The target is a peptidase M15B domain-containing protein from Pseudomonadota.

Target sequence: MNVYSSNEDTPNAPDMLSWRVHTQKNDPLPLPELKARLLALGIDADRYARTTGLSIELEPTTLADAGYDRYQRPLLLTVDAARAWHAMRQAAVRDGIVLDAISGYRSYAYQFGIFENKLAQGKTLQEILTVNAAPGFSEHHSGEALDIGMPGEPPVEENFEGSSAFAWLQGHAGRFGFHLSYPRNNPHGIVYEPWHWRWRAR

Starting binder, a nanobody (VHH), numbered sequentially along the chain: QVQLVETGGGLVQPGGSLKLSCAASGSIDEFYIMGWYRQAPGKQRELVATMDYYGDTTSEDSVKGRFTISRDNAKNTVYLQMNSLKPEDTAVYYCNALYVDSGGENYWGQGTQVTVSS

Structure prediction before any mutation:
């Protein structure tokens, strides 16, 4: 089983048969520094974890280039999640379903930027936390989570649950290691997110 | 909160042009992707074009070469220049602001009607 094929990946490796791994190094923020930055925002990391049931997600040291998202941004995932994503997309295409990636890996720094901008716009921390996990606690930090949609449809809306893509994911995503993280009435206080799927090793 | 107001729709002949405008009432920071969607009668709302903060764009194949998205950061406004209009472009056009990596934060305008008819 070959996880990479060359030092120069093609940017348009579209499927499992021709896909070539291009990886990049990542330098994760140490946990004490993460917790200090959270406290500066007014978030006690330990209390937040207890009340939400969420855990700190470590950033990976290596990320794979998994193609592009809908907005032409590089899609980054862990090597294993990227491989699983490409395999799942191929299976979906064979069943007549096109899955679209909206978002993948998200750094701690990126998530802090979101919070800082929303606070500067006058949102309260409580309001932000209903739709964003605290920095450090987003599954996207792991490189194993994807926001998924259908091409041409509005992204990150509950309407996704009525799509053929969602019906397909419900029946098939599990065999590729992808699971819905935030169903209705999830214990984390996060809104229902039918678009948010996380890969886990079997 | 971001409020979006579209203007510039109307009736136009095939082959004609229109320029749609979308004014945002709030600050649009680097995490927003701005876009235009359209909805024809009996169809689902579909993507037309997007533009990120840095000016990178996407567009539907059916409108490439005919429609151009642009923005004026000083006016907090996004535009859709529509050329060589066809009857199949008839739809309500919606401005969209997506806070792209924040769950459930899609903002929509009220829509503006574009009708392409002889």
């Amino acid at each position: 089983m070959n996880v990479y094929s060359s030092n120069e990946d093609t940017p348009n490796a579209p499927d499992m048969l021709s896909w070539r791994v291009h990886t990049q190094k990542n330098d994760p923020l140490p946990l004490p520094e993460l917790k200090a930055r959270l406290l500066a925002l007014g978030i006690d990391a330990d209390r937040y974890a207890r009340t939400t049931g969420l855990s700190i997600e470590l950033e990976p040291t290596t990320l794979a280039d998994a193609g592009y998202d809908r907005y032409q941004r590089p899609l980054l995932l862990t090597v294993d999640a990227a491989r699983a994503w490409h395999a799942m997309r191929q299976a979906a295409v064979r069943d007549g379903i096109v899955l679209d990636a909206i978002s993948g890996y998200r750094s701690y720094a990126y998530q802090f930027g979101i919070f800082e901008n929303k606070l500067a716009q006058g949102k309260t921390l409580q309001e932000i936390l209903t739709v964003n996990a605290a920095p450090g606690f987003s599954e996207h930090h792991s490189g194993e989570a994807l926001d998924i949609g259908m091409p041409g449809e509005p992204p990150v809306e509950e309407n996704f649950e009525g799509s053929s893509a969602f019906a397909w994911l419900q029946g098939h995503a599990g065999r590729f290691g992808f699971h819905l993280s935030y169903p209705r009435n999830n214990p984390h206080g996060i809104v229902y997110e039918p678009w948010h799927w996380r890969w886990r090793a079997r | 909160q971001v409020q979006l107001v579209e203007t510039g729709g109307g009736l136009v002949q095939p082959g004609g042009s229109l320029k749609l405008s979308c004014a945002a009432s709030g600050s649009i920071d680097e995490f927003y992707i701005m876009g235009w969607y359209r909805q024809a009668p009996g169809k689902q709302r579909e993507l037309v074009a997007t533009m990120d903060y840095y000016g990178d764009t996407t567009s539907e194949d059916s409108v490439k070469g005919r429609f151009t998205i642009s923005r004026d950061n000083a006016k907090n406004t996004v535009y859709l220049q529509m050329n060589s209009l066809k009857p199949e472009d008839t739809a309500v056009y919606y401005c969209n602001a997506l806070y792209v990596d924040s769950g459930g934060e899609n903002y929509w305008g009220q829509g503006t009607q574009v009708t392409v008819s002889s």

All structures and changes in binding described here are computed predictions, not measurements.

## Variant 1: Y32N

Per the model, binding after Y32N moves sharply downward relative to the starting design, which remains the parent. Binder Y32, in CDR1, has no stable contact with the target, yet with asparagine there the complex cannot be modelled reliably. Direct contacts do not explain the loss; the aromatic ring may support the shape of the binding loops.

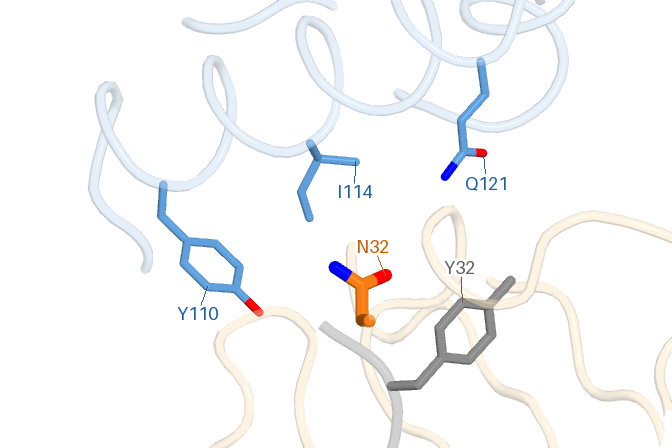
Y32N with target Y110, I114 and Q121; in close-ups the old side chain is gray, the new one orange and target residues blue. In every panel, a dashed line is a polar contact in that particular model; the text counts only contacts that most of the models share.

## Variant 2: D101H

When D101H is introduced into the parent, predicted binding declines steeply. Binder D101, in CDR3, forms salt bridges with target R73 and R106, hydrogen-bonds to target S103 and Y110, and makes a backbone hydrogen bond to target R106. Histidine yields no dependable binding geometry, probably because a bulkier, largely neutral ring cannot replace a carboxylate between arginines.

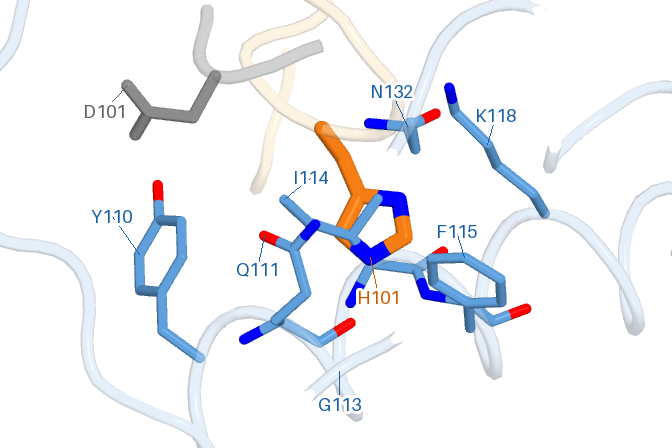
D101H laid onto the parent's pose, with target residues including Y110, I114, K118 and N132.

## Variant 3: D56N

D56N improves predicted affinity for the target, and this variant becomes the parent. The mutation removes a negative charge from CDR2 with little change in size. Neither aspartate nor asparagine touches the target consistently, so the contacts leave the gain unexplained.

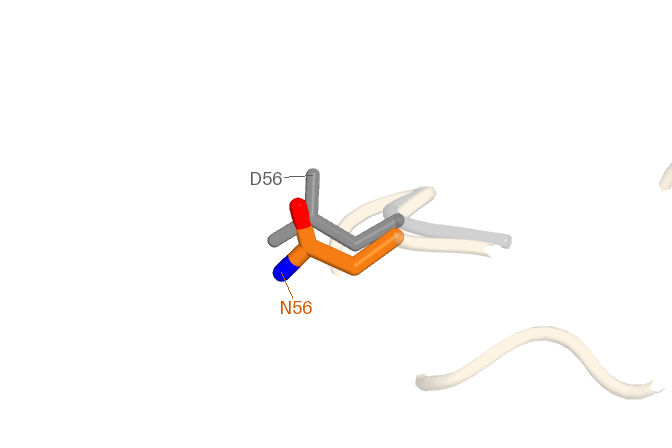
D56N, with no target residue close enough to be drawn.

## Variant 4: L98M

Relative to the parent, L98M is predicted to disfavor complex formation. Binder L98, in CDR3, rests against target Y71, and methionine keeps that contact while also reaching target P155. The longer, more flexible side chain may cost more to hold in place than the added contact returns.

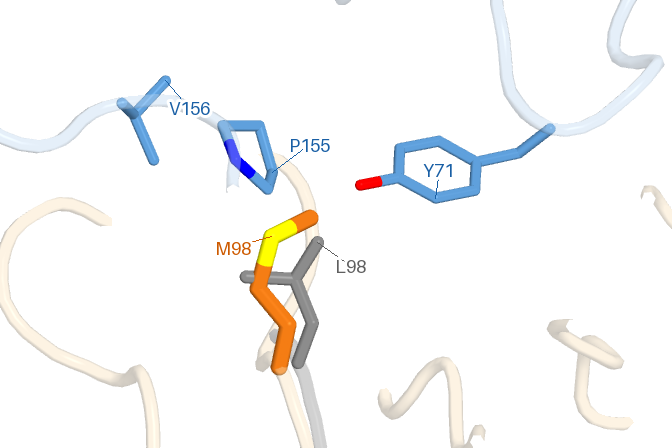
L98M with target Y71, P155 and V156.

## Variant 5: S27A/I33D

One would expect S27A/I33D to bind much more weakly than the parent. In the binder's CDR1, S27 only grazes target Q121, whereas I33 lies against target Y71. The variant cannot be placed on the target with confidence. A carboxylate in place of a hydrophobic contact is a plausible cause, although neither mutation is tested alone.

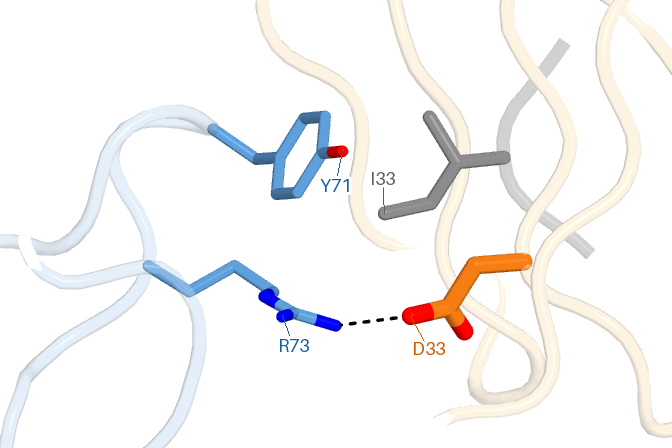
I33D with target Y71 and R73.

## Variant 6: T50R/G103H

T50R/G103H is predicted to leave the nanobody far less able to bind. In CDR2, R50 keeps the threonine's contact with target Y71 and adds a hydrogen bond to the backbone of target R70. In CDR3, H103 meets target W195, but the glycine's main-chain hydrogen bond with target V131 is gone. Binder T58 also leaves target Y71, and binder D101 approaches the like-charged target D147. Either larger side chain could be distorting the fit.

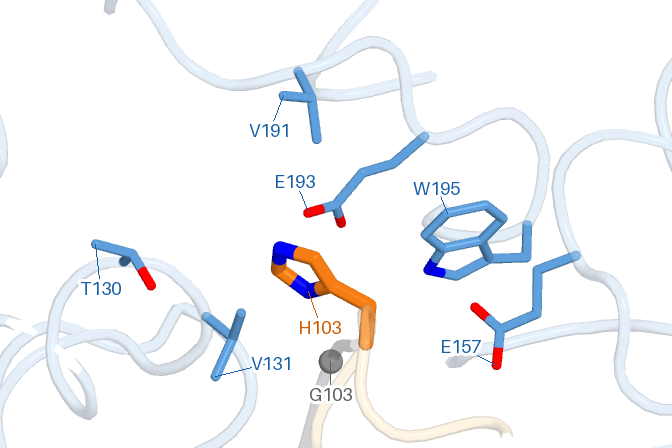
G103H with target residues including V131, E193 and W195.

## Variant 7: D101G

Modelled binding after D101G moves downward from that of the parent. Glycine gives up the salt bridges to target R73 and R106 and the hydrogen bond to target Y110, and merely brushes target R106, I114 and N132. Binder S102 loses its hydrogen bonds to target K118 and N132, and binder E105 its salt bridge to target K123. The aspartate therefore seems to anchor the neighboring stretch of CDR3 as well.

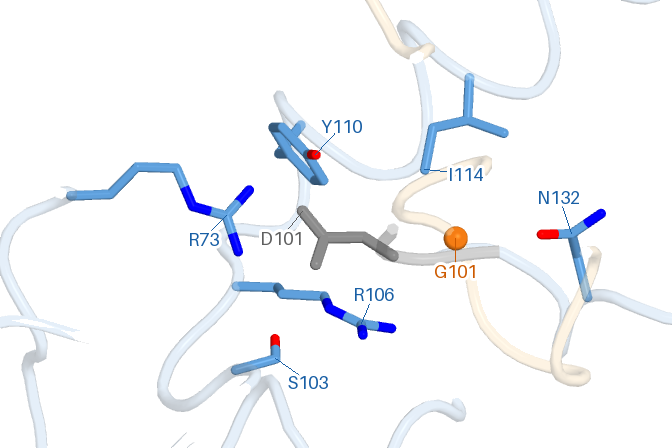
D101G with target R73, S103, R106, Y110, I114 and N132.

## Variant 8: F31W/D101H

When F31W/D101H is introduced, computed binding falls greatly. In the parent, CDR1 residue F31 lies along a target helix, against Y110, G113, I114 and N117, while binder D101 engages target R73 and R106. No reliable complex emerges for the variant. D101H was similarly damaging alone and may suffice to explain this; tryptophan does not rescue it.

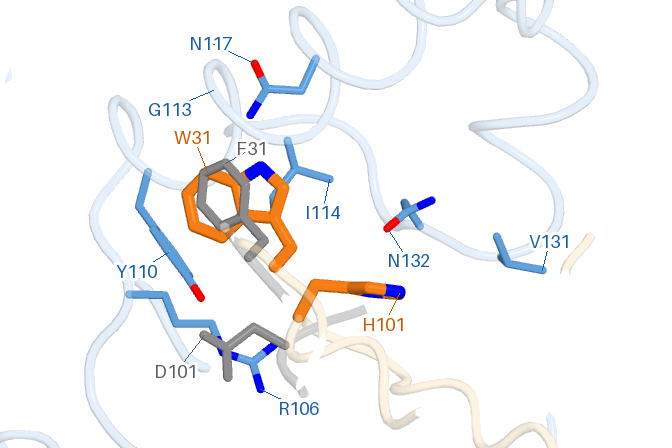
F31W/D101H with target residues including R106, Y110, I114 and N117.

## Variant 9: Y54D/L98V

Y54D/L98V raises predicted affinity, and both mutations join D56N in the parent. Binder position 54, in CDR2, has no persistent target contact before or after. V98 sits against target P155, whereas leucine touched target Y71. The gain comes although binder N106 loses its hydrogen bond to target E157 and binder D101 nears the acidic target D147. A compact residue at 98 would fit the methionine result, but Y54D could equally be responsible.

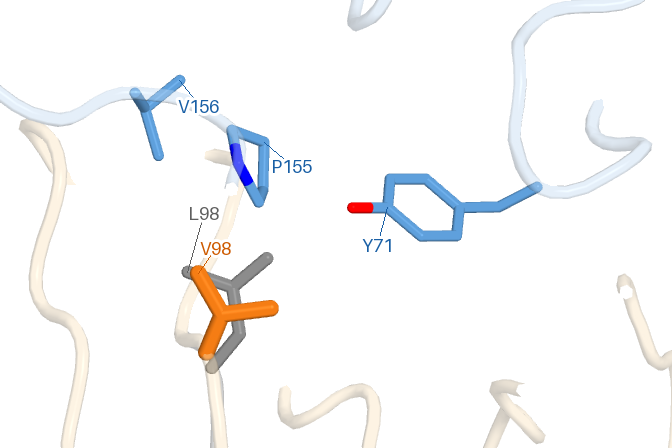
L98V with target Y71, P155 and V156.

## Variant 10: T58H

Relative to the new parent, T58H seems in the model to disfavor complex formation. Binder T58, in CDR2, contacts target Y71, while histidine lies against target Q72 instead. The small, branched threonine may fit beside this target loop better than a ring does.

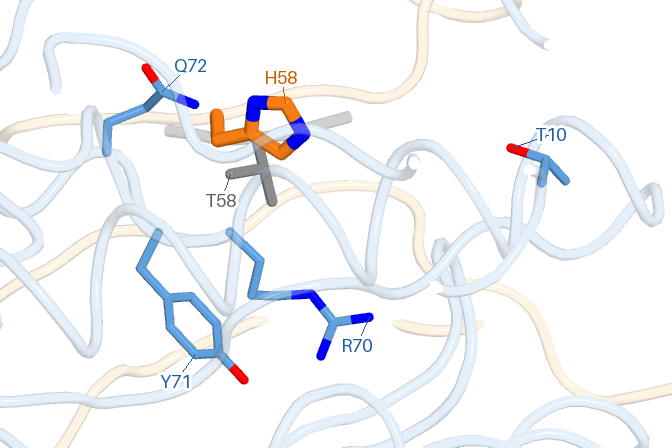
T58H with target T10, R70, Y71 and Q72.

## Variant 11: Y99N/G104R

One would expect Y99N/G104R to bind about as tightly as the parent, which is retained. In CDR3, Y99 packs against target I114 and K118, whereas N99 scarcely reaches I114. Binder G104 only skims target V156 and W195, while R104 contacts target V131 and V191 and forms a salt bridge with target E158. Binder N106 also regains its hydrogen bond to target E157. A loss at 99 may offset a gain at 104, but the effects are not separated.

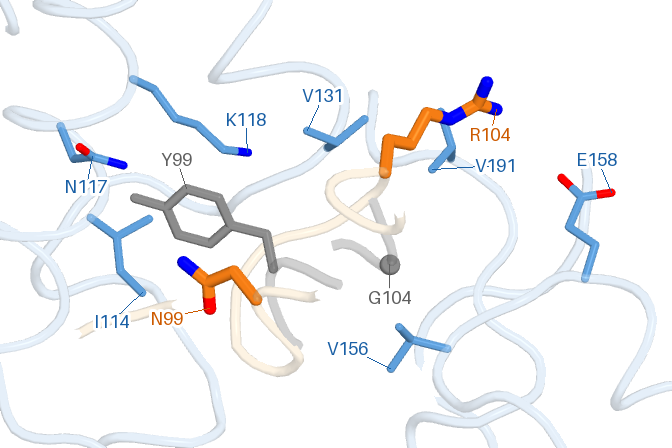
Y99N/G104R with target residues including I114, K118, V131, E158 and V191.

## Variant 12: T50S/N106Y

T50S/N106Y is expected to leave the nanobody much less able to bind. Lacking threonine's methyl group, binder S50 retains little contact with target Y71. In CDR3, Y106 still lies against target E157 but lacks the asparagine's hydrogen bond to the backbone of target P155. Either loss could matter, and a new hydrogen bond from binder T58 to the backbone of target R70 evidently does not compensate.

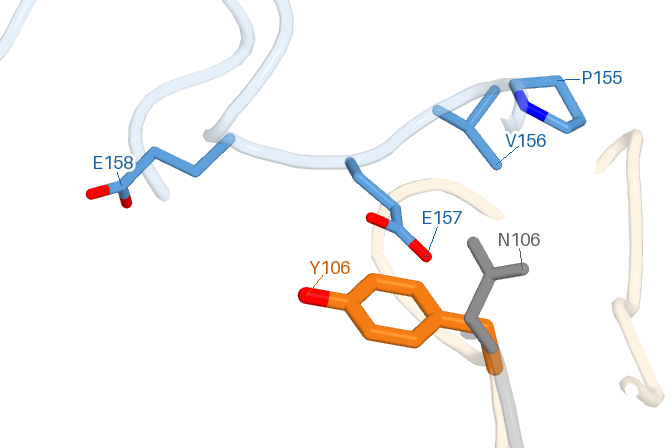
N106Y with target P155, V156, E157 and E158.

## Variant 13: I33Q

Per the model, binding after I33Q drops far below that of the parent. Glutamine still contacts target Y71, but elsewhere in CDR1, D29 loses its hydrogen bond and packing with target N117, and F31 leaves target Y110. A flexible polar side chain may position the loop less well than the branched, hydrophobic isoleucine.

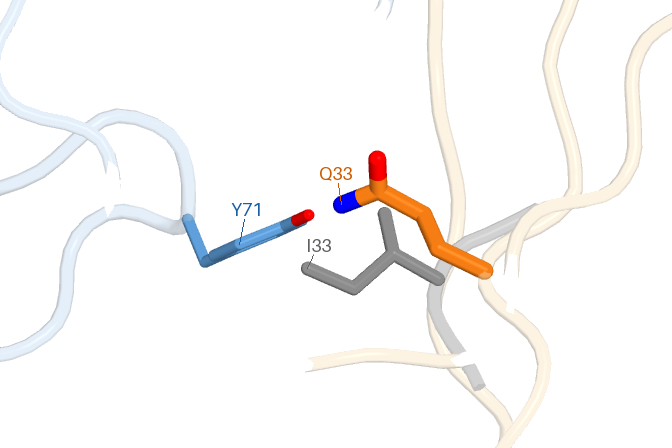
I33Q with target Y71.

## Variant 14: E105D

When E105D is introduced, predicted binding improves, and the variant becomes the parent. Aspartate at this CDR3 position keeps the salt bridges to target K118 and K123 with a shorter side chain, and the binder shifts on the target. Binder Y99 gains a hydrogen bond and packing with target Y110, and binder V100 reaches target I102. In exchange, binder D29 loses packing with target N117 and a hydrogen bond to target Q121, and binder F31 leaves target Y110. The shorter acid may seat CDR3 more favorably.

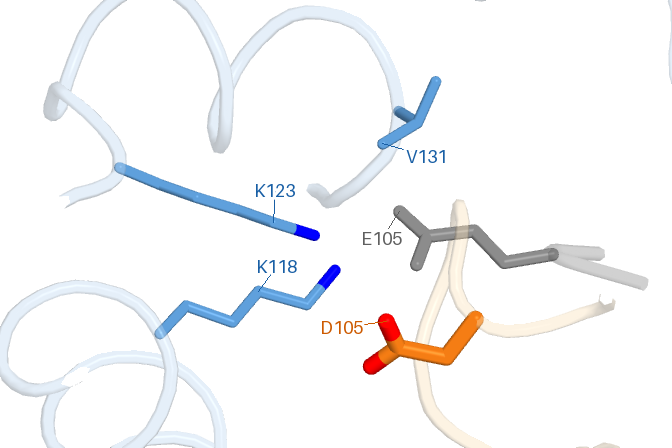
E105D with target K118, K123 and V131.

## Variant 15: T58S

T58S greatly weakens predicted affinity. In this parent, binder T58 has only marginal contact with target R70, and serine forms a hydrogen bond to that residue's backbone. Binder F31 returns to target Y110 and N117, but binder Y99 loses its hold on target Y110, and binder V100 leaves target P155. The local contacts do not explain so large a loss; threonine's branched shape may help set the binder's orientation.

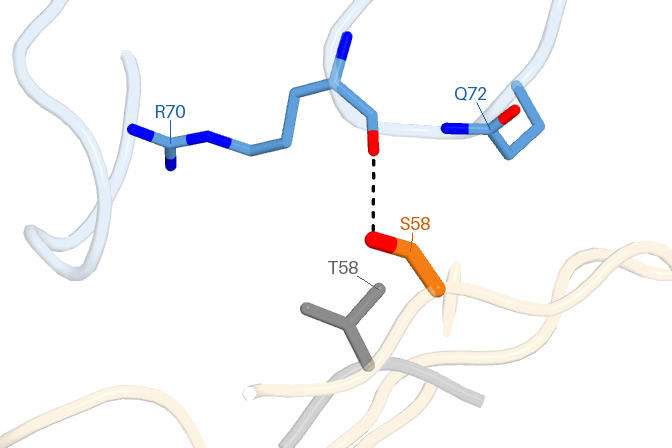
T58S with target R70 and Q72.

## Variant 16: I33Y

Relative to the parent, I33Y is computed to strongly disfavor complex formation. Tyrosine maintains contact with target Y71, binder F31 gains target N117, and binder S102 hydrogen-bonds to target N132. However, binder Y99 and V100 lose target Y110 and I102, respectively. As with glutamine, touching target Y71 appears insufficient without the size and shape of isoleucine.

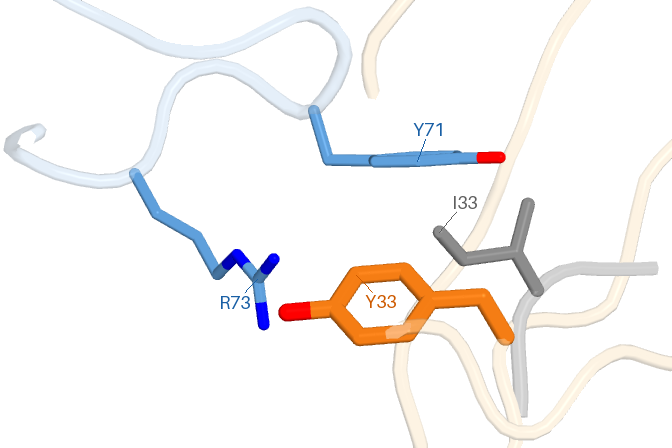
I33Y with target Y71 and R73.

## Variant 17: D101E

One would expect D101E to bind more weakly than the parent. Glutamate preserves the salt bridge to target R73, along with packing and hydrogen bonds to target R106 and Y110. It loses the salt bridge to target R106 and the hydrogen bond to target S103, and binder Y99 no longer hydrogen-bonds to target Y110. Since the charge is unchanged, the site probably selects for aspartate's length as well.

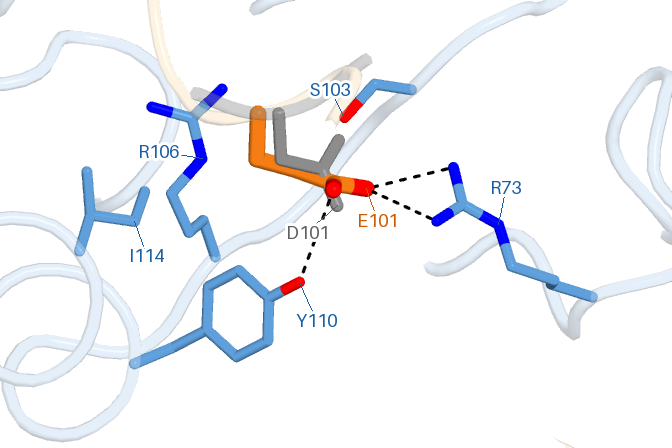
D101E with target R73, S103, R106, Y110 and I114.

## Final design and target preferences

The best design is variant 14, which carries Y54D/D56N/L98V/E105D. It is predicted to bind far better than the starting nanobody, and its interface is modelled with confidence.

Final sequence: QVQLVETGGGLVQPGGSLKLSCAASGSIDEFYIMGWYRQAPGKQRELVATMDYDGNTTSEDSVKGRFTISRDNAKNTVYLQMNSLKPEDTAVYYCNAVYVDSGGDNYWGQGTQVTVSS

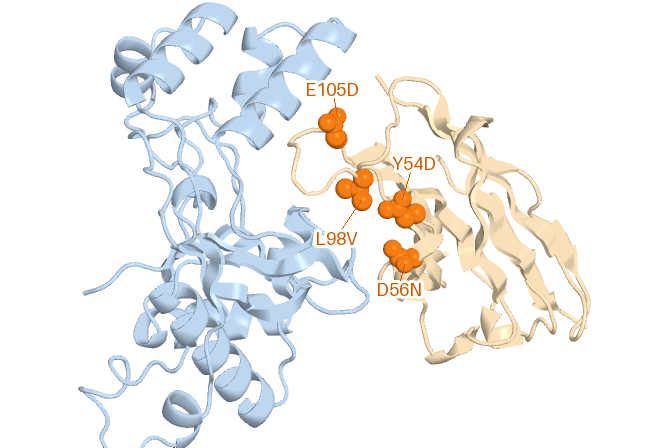
The whole final complex, with the target pale blue, the binder pale orange and side chains that differ from the start as orange spheres.

The predictions favor a binder whose CDR3 presents short acidic side chains to the target's basic residues: D101 to target R73 and R106, and D105 to target K118 and K123. Aspartate outperforms glutamate at both positions, and histidine and glycine are also unfavorable at 101. Around these charges, binder V98, Y99 and V100 supply nonpolar contact with target Y71, I102, Y110, I114 and P155. Binder framework residues Y37, L47 and W108, which are never varied, cover the target loop from G152 to E157.

Near target R70 and Y71, the predictions favor keeping the binder's β-branched I33 and T58, and avoiding glutamine or tyrosine at 33 and histidine or serine at 58. Retaining binder Y32 is also favored, despite its lack of a stable contact. The case for keeping binder T50, G103 and N106, and for adopting D54 and V98, rests only on paired mutations, whereas asparagine at 56 helps by itself. Added contacts alone are a poor guide: every variant that gains a hydrogen bond to the backbone of target R70 is predicted to bind much more weakly. Overall, the predictions favor side chains of similar or smaller size that preserve the CDR3 salt bridges and the branched residues beside target Y71.